The target is a DUF3343 domain-containing protein from the FCB group, and this sequence may be just one domain of it: MKLLVFDTTHHALWAEEIARNKGLAVDVVPAPPEADARCDLALAFLEEDELELIASLDAAGVPFRLHMR

The starting antibody Fv, with its heavy chain (HC) and light chain (LC) each numbered sequentially, is: VH: QVQLRESGPGLVKPSQTLSLTCTVSGDSVSRRNRLWNWIRQRPGRGLEWIGYITSSGVASYNPSLRSRIAISLETAKNQLSLRLSSVSAADTAIYYCARFVLIGGPDSLGFFAVFWGQGTLVTVSS VL: DIQMTQSPSSLSASVGDRVTITCRASHNIDNFLNWYQQKPGKAPKLLIYAASNLASGVPSRFSGSGSRTDFTLTISSLQPEDFAAYYCQQDFGSPLTFGQGTRLEIK

Modelled complex:
Amino acid sequence: MKLLVFDTTHHALWAEEIARNKGLAVDVVPAPPEADARCDLALAFLEEDELELIASLDAAGVPFRLHMR
Amino acid sequence: QVQLRESGPGLVKPSQTLSLTCTVSGDSVSRRNRLWNWIRQRPGRGLEWIGYITSSGVASYNPSLRSRIAISLETAKNQLSLRLSSVSAADTAIYYCARFVLIGGPDSLGFFAVFWGQGTLVTVSS
Amino acid sequence: DIQMTQSPSSLSASVGDRVTITCRASHNIDNFLNWYQQKPGKAPKLLIYAASNLASGVPSRFSGSGSRTDFTLTISSLQPEDFAAYYCQQDFGSPLTFGQGTRLEIK
């Protein structure tokens, strides 16, 4: 299971907004401690949406990391 | 226009749990792009962040208080709450709730606009 | 934790003076820095967000500058209502942290 993790809360919330505006199913979840993310929020998404979500975040300039659960 | 109003008992005995409610009007605790914060100010001291909760129910807590804090939402009443357990005189403070709203363009740098409640004094004393 | 250090801790000034308060972060926080004003017995009020943006209803004599680690709040010409405590606060990382505050007093 993959999550998106972020270094700021701003980026996490902005990523959620972008995903939902594109009609992608996402959930805000606690960031796992082992992800070493500076932000306590992570974004869960459907595996089939990964490429579209990443492309949308990249196009908007939102920094993120993929984290394997 | 948004209003945040803290409420709860003004006096709490040592070792008990401090419980506060923040009632929100003019906005919804269920809306995205908001962090619902608790912040306190001890007498003669500066401001101390306690924690926040998102509309999704994900909370983030100040590590120095984490073992004693619980923040929750009551969406039906449009409220957030703070419970702080095992209180002592050091927990005497004015407690504020505050709304951080994400604003900004799609440039990834979004900003929080911040609105504060009026605060409520809690005294911990026998 | 990102520590925020304000300078000076207190300041005496006269109406009409130009005042500068500084805030230094222990880590790079880009421009994720807010300034608040707090009058006695009142809740803090947002003055500046994202280091340099004036909050709604805040007089233009207030301005903010800086990025990364060094930030400044400037009041170009003090008014009687500006005598208050001022706090910087970062919302870059968790936990959110405040500077210790600067008391601005009438000389």

Every complex described here is a model, and every binding outcome is a prediction drawn from those models, not a measurement.

The first round makes LC N28F in CDR-L1, where the asparagine only grazes target R38. The substitution is predicted to be neutral, and the starting design remains the parent. The phenylalanine finds no lasting contact, which suggests that this position is too peripheral to make use of a larger hydrophobic group.

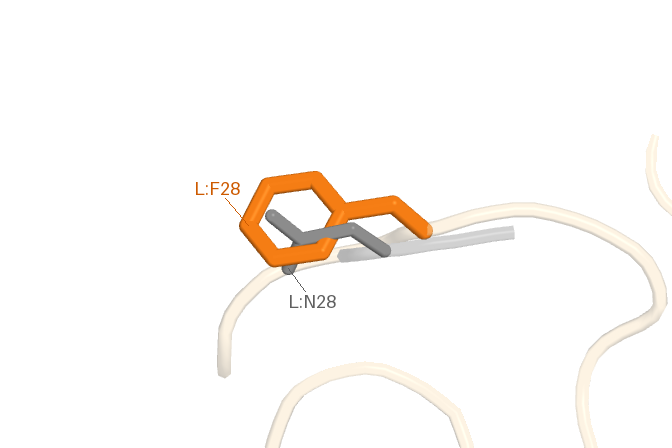
LC N28F, with no target residue near enough to draw; close-ups show the old side chain in gray, the new one in orange and target residues in blue. The close-ups each come from a single predicted structure, whose polar contacts are dashed; the discussion ignores those that don't recur across predictions.

HC L35Y replaces a CDR-H1 leucine that rests on T9 and L13 of the target helix. This variant comes out far behind in the prediction. It cannot be placed on the target with confidence, so its contacts are unknown. A rigid ring with a polar tip may simply not fit where the leucine does.

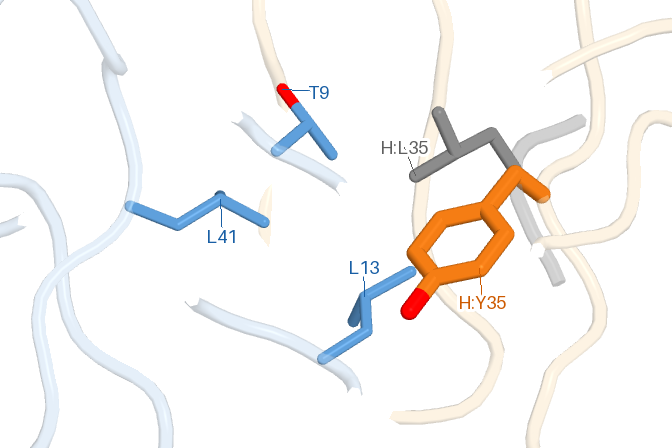
HC L35Y, laid onto the parent's pose, with target T9, L13 and L41.

The next round combines HC L35Q, at the same leucine, with LC F32K in CDR-L1, where the phenylalanine lies against target H10. The pair is predicted to be very harmful, and again no reliable pose emerges. Both substitutions put polar groups in place of hydrophobic packing. Either could be responsible, though the result fits a preference for leucine at HC 35.

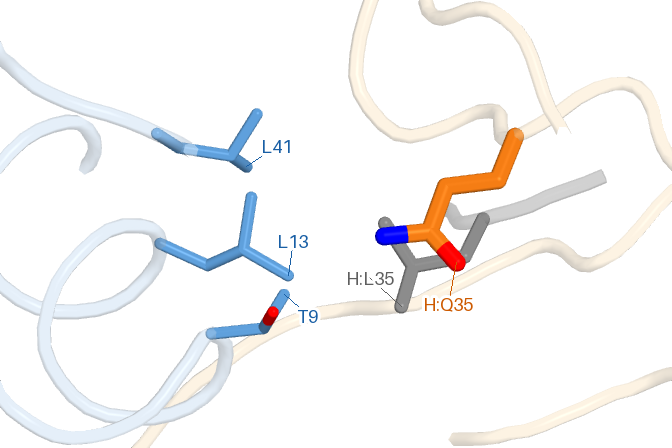
HC L35Q beside target T9, L13 and L41.

In CDR-H2, HC S60R replaces a serine that sits against target D40 and hydrogen-bonds to it. The prediction puts this variant far behind the parent. The arginine does form a salt bridge with D40 and packs against both D40 and target L41, while HC R32 loses its contact with target E16. Complementary charge is evidently not enough, perhaps because a long side chain disturbs a close fit.

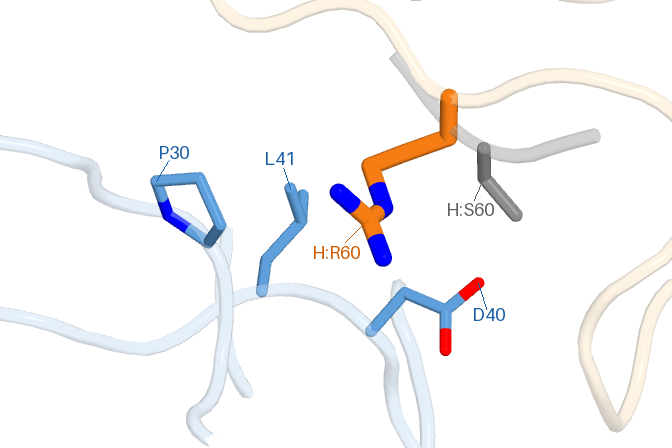
HC S60R with target P30, D40 and L41.

HC R32Q and HC S108T are tested together. The CDR-H1 arginine forms a salt bridge with target E17 and lies along target E16 and R20, despite sharing the latter's charge; the CDR-H3 serine just brushes target W14. The combination is predicted to be deleterious. Glutamine scarcely reaches the arginine's partners, and threonine does no more than serine did. The lost arginine contacts are the likelier cause, although neither substitution is tested alone.

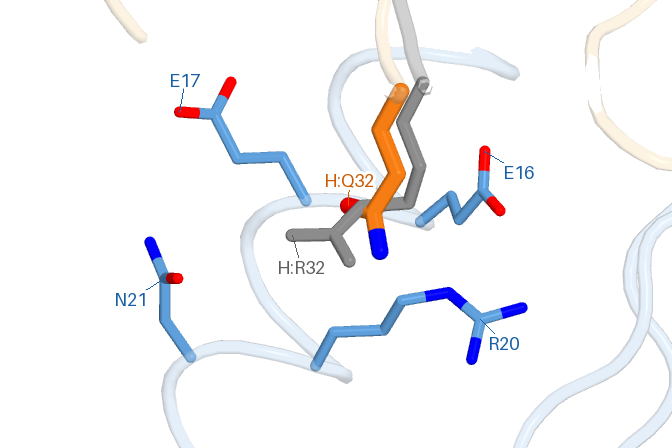
HC R32Q with target E16, E17, R20 and N21.

In CDR-L3, LC D91L removes an aspartate that packs against target H10, and LC G93D replaces a glycine at the fringe of target R38. Together they are predicted to be harmful. The new aspartate makes a salt bridge with R38, and HC P106 meets target W14. However, the leucine has no stable contact, and LC S94 loses its hydrogen bond to target D40. These losses may outweigh the new charge pair.

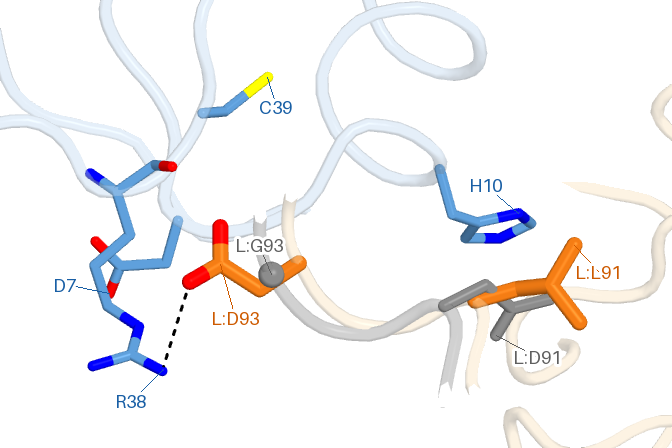
LC D91L and G93D with target D7, H10, R38 and C39.

HC G110E adds a side chain in CDR-H3, where the glycine makes only slight contact with target H10. It is predicted to be harmless but brings no gain, so it is not kept. The glutamate packs against H10, and HC P106 reaches target W14 and A60. The position seems to have room to spare, but extra contacts need not improve predicted binding.

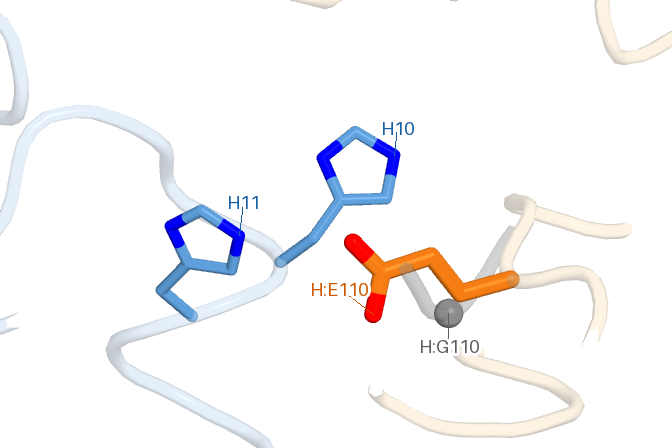
HC G110E with target H10 and H11.

HC V58T alters a CDR-H2 valine nestled against V28, V29, P30 and L41 in the target's strands. The variant comes out behind in the prediction. Threonine keeps most of that packing but trades the contact with V28 for a hydrogen bond to its backbone, and HC Y52 now meets L41. Because valine and threonine are so similar in shape, the likely lesson is that this hydrophobic patch prefers a methyl to a hydroxyl.

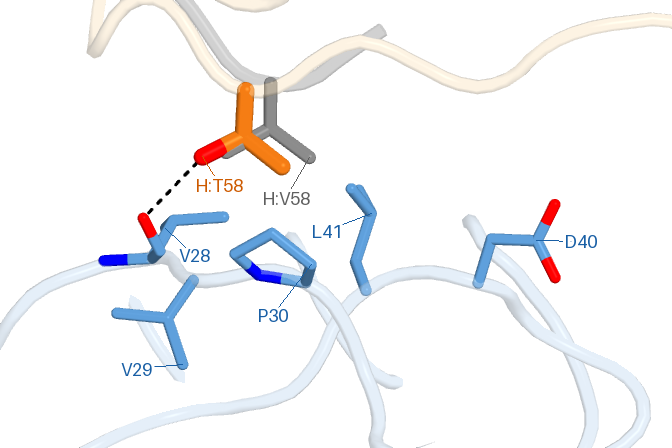
HC V58T with target V28, V29, P30, D40 and L41.

Another CDR-L3 round pairs LC D91Q, at the aspartate against target H10, with LC F92S, at a phenylalanine covering target T8 and R38. The predicted effect is deleterious. Residue 91 gains a backbone hydrogen bond with H10, but the serine only skims target D7, T8 and T9. Elsewhere, HC P106 gains target W14 and HC R32 loses target E16. Reduced hydrophobic bulk at 92 is a plausible cause, yet both variants lacking D91 fall behind, so it may matter too.

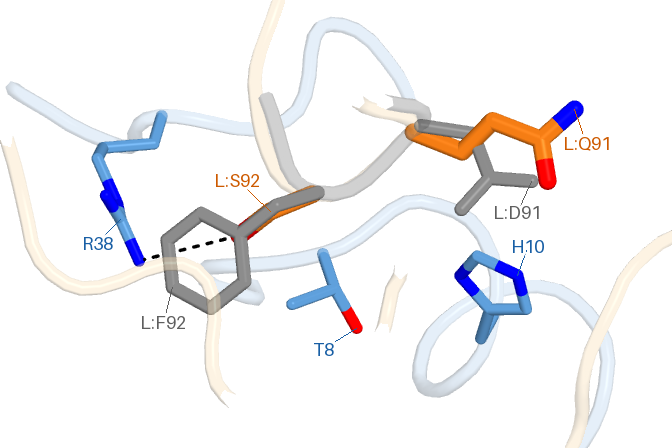
LC D91Q and F92S with target T8, H10 and R38.

HC Y52R changes a CDR-H2 tyrosine lightly touching target T9, D40 and L41, while LC F32V shrinks the residue against target H10. The pair is predicted to be neutral, and the parent is unchanged. The arginine only grazes T9, and the valine loses steady contact. HC F112 lets go of target T9 and L13, and LC D91 of H10, but HC P106 gains a backbone hydrogen bond with H10 and packs against target W14 and I18. A rearranged CDR-H3 may offset the losses.

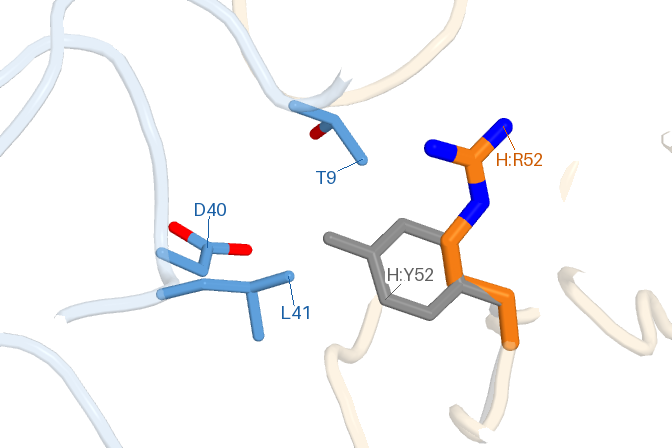
HC Y52R with target T9, D40 and L41.

Next, HC V58R replaces the valine on the target's hydrophobic strand patch, and HC D107F replaces a CDR-H3 aspartate with no persistent contact. This round is predicted to be strongly deleterious. No dependable pose is available to explain it. A large charged group at 58 is the natural suspect, given the result with threonine, but D107F may contribute.

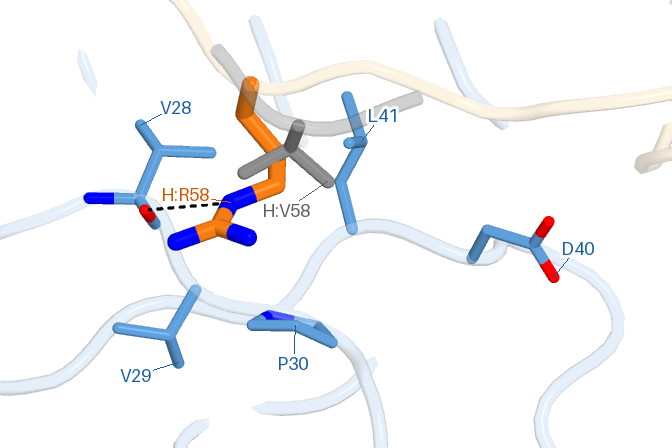
HC V58R with target V28, V29, P30, D40 and L41.

HC G105P puts a proline in CDR-H3, in place of a glycine that lightly touches target W14. It is predicted to be beneficial, and this variant becomes the parent. The proline itself has no steady target contact. Instead, HC P106 gains a backbone hydrogen bond with W14 and HC L109 packs against target H10, while HC R32, L35 and L102 release target E16, L13 and W14, respectively. Proline restricts the backbone, so it probably acts by favoring a loop shape that suits the helix.

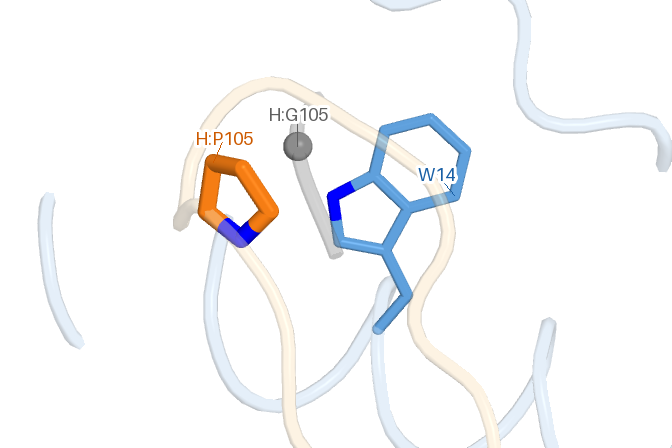
HC G105P beside target W14.

On this parent, HC R32F replaces the arginine that pairs with target E17 and lies against target R20, and HC F112I replaces a CDR-H3 ring spanning target T9, H10 and L13. The variant comes out behind in the prediction. F32 keeps the R20 contact without the salt bridge, and I112 has no stable hold on the target. HC L35 regains L13, and HC L102 and P105 meet target W14, but HC P106 loses its hydrogen bond. Losing the ring's broad packing could explain the result, as could losing the arginine.

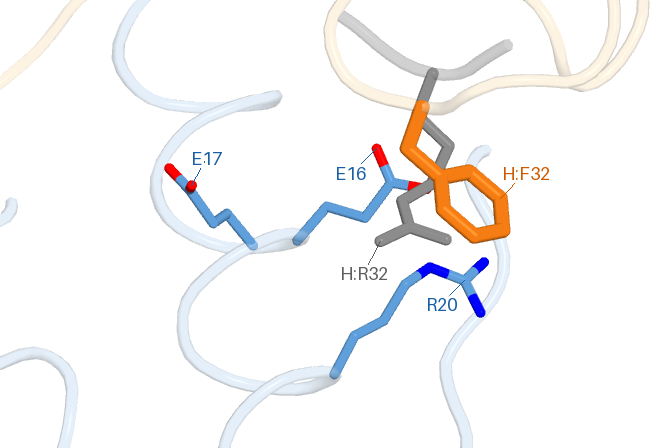
HC R32F with target E16, E17 and R20.

HC T54I changes a CDR-H2 threonine touching target L41, and LC F92L changes the phenylalanine that, in this parent, rests on target T8. The pair is predicted to be helpful and joins HC G105P in the new parent. Isoleucine covers target V28 as well as L41. Leucine packs against T8 and target R38, and its backbone hydrogen-bonds to that of target T9. LC F32 also gains T8, HC R32 exchanges its E17 salt bridge for packing on target E16, and LC S94 packs against target D40 instead of hydrogen-bonding to it. Better hydrophobic fit is a reasonable explanation, but the credit cannot be divided between the substitutions.

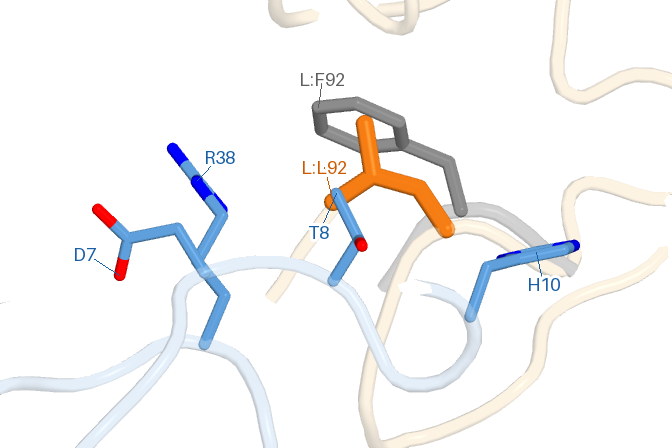
LC F92L with target D7, T8, H10 and R38.

LC F32H alters the ring that now bridges target T8 and H10. The substitution is predicted to be harmful. Histidine keeps only H10, while LC L92 loses target R38 and HC L109 loses target W14. HC R32 recovers its salt bridge and HC L102 returns to W14, without rescuing the variant. Since valine was tolerated here alongside HC Y52R, phenylalanine may matter mainly once it also covers T8.

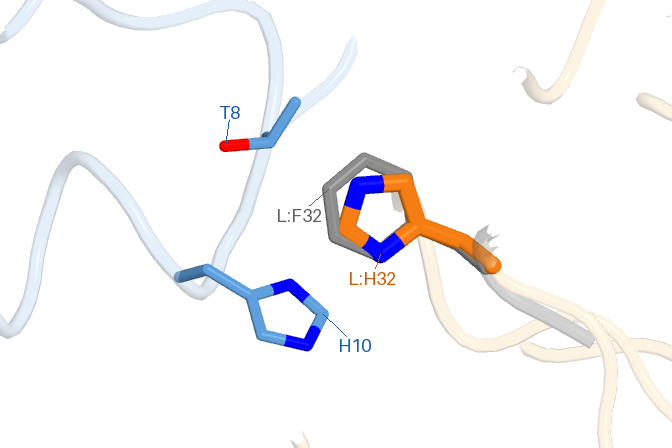
LC F32H with target T8 and H10.

HC S60Q lengthens the serine bonded to target D40, and HC S108G trims the serine brushing target W14. The variant comes out far behind in the prediction. Glutamine packs against D40 and bonds to its backbone, while glycine makes no lasting contact. HC I54 and V58 both lose target L41, and HC L109 loses target H10, although the HC R32 salt bridge, the HC L102 contact with W14 and the LC S94 bond to D40 return. As with arginine, a longer residue at 60 may upset the fit, though S108G could share the blame.

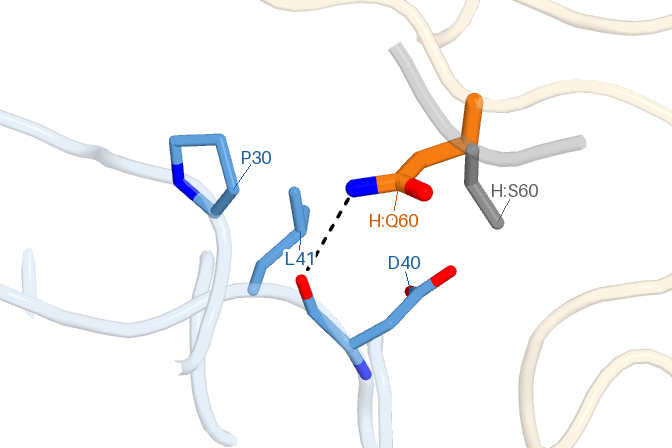
HC S60Q with target P30, D40 and L41.

The best design overall carries HC T54I, HC G105P and LC F92L. It comes out far ahead of the start in the prediction, with a confidently modeled interface: VH: QVQLRESGPGLVKPSQTLSLTCTVSGDSVSRRNRLWNWIRQRPGRGLEWIGYIISSGVASYNPSLRSRIAISLETAKNQLSLRLSSVSAADTAIYYCARFVLIGPPDSLGFFAVFWGQGTLVTVSS VL: DIQMTQSPSSLSASVGDRVTITCRASHNIDNFLNWYQQKPGKAPKLLIYAASNLASGVPSRFSGSGSRTDFTLTISSLQPEDFAAYYCQQDLGSPLTFGQGTRLEIK

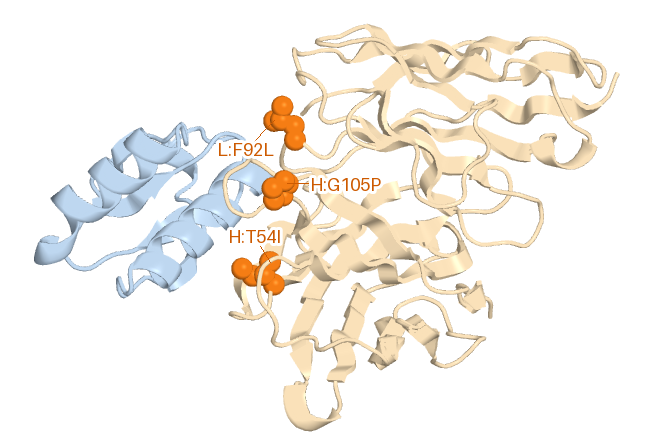
The final complex, with the target in pale blue, the binder in pale orange and side chains that differ from the start as orange spheres.

The predictions favor hydrophobic cover on both the target's strands and its helix. The strand patch of V28, V29, P30 and L41 suits branched aliphatic side chains, as at HC I54 and V58. The helical face from T9 to W14 takes HC L35, L102, L109 and F112, with a proline at HC 105 that appears to shape CDR-H3. Around target T8, H10 and R38, the models favor phenylalanine at LC 32 and leucine at LC 92, supported by backbone hydrogen bonds from LC L92 to T9 and LC S94 to R38.

The preferred polar contacts are short: HC S60 to target D40, and HC N33 to target E17. HC R32 and LC D91 look worth keeping, though each is only replaced alongside another substitution. The predictions argue against long side chains at HC 60, polar ones at HC 58, and bulky or polar ones at HC 35. They also discourage adding a salt bridge to target D40 or R38 at the expense of the surrounding fit.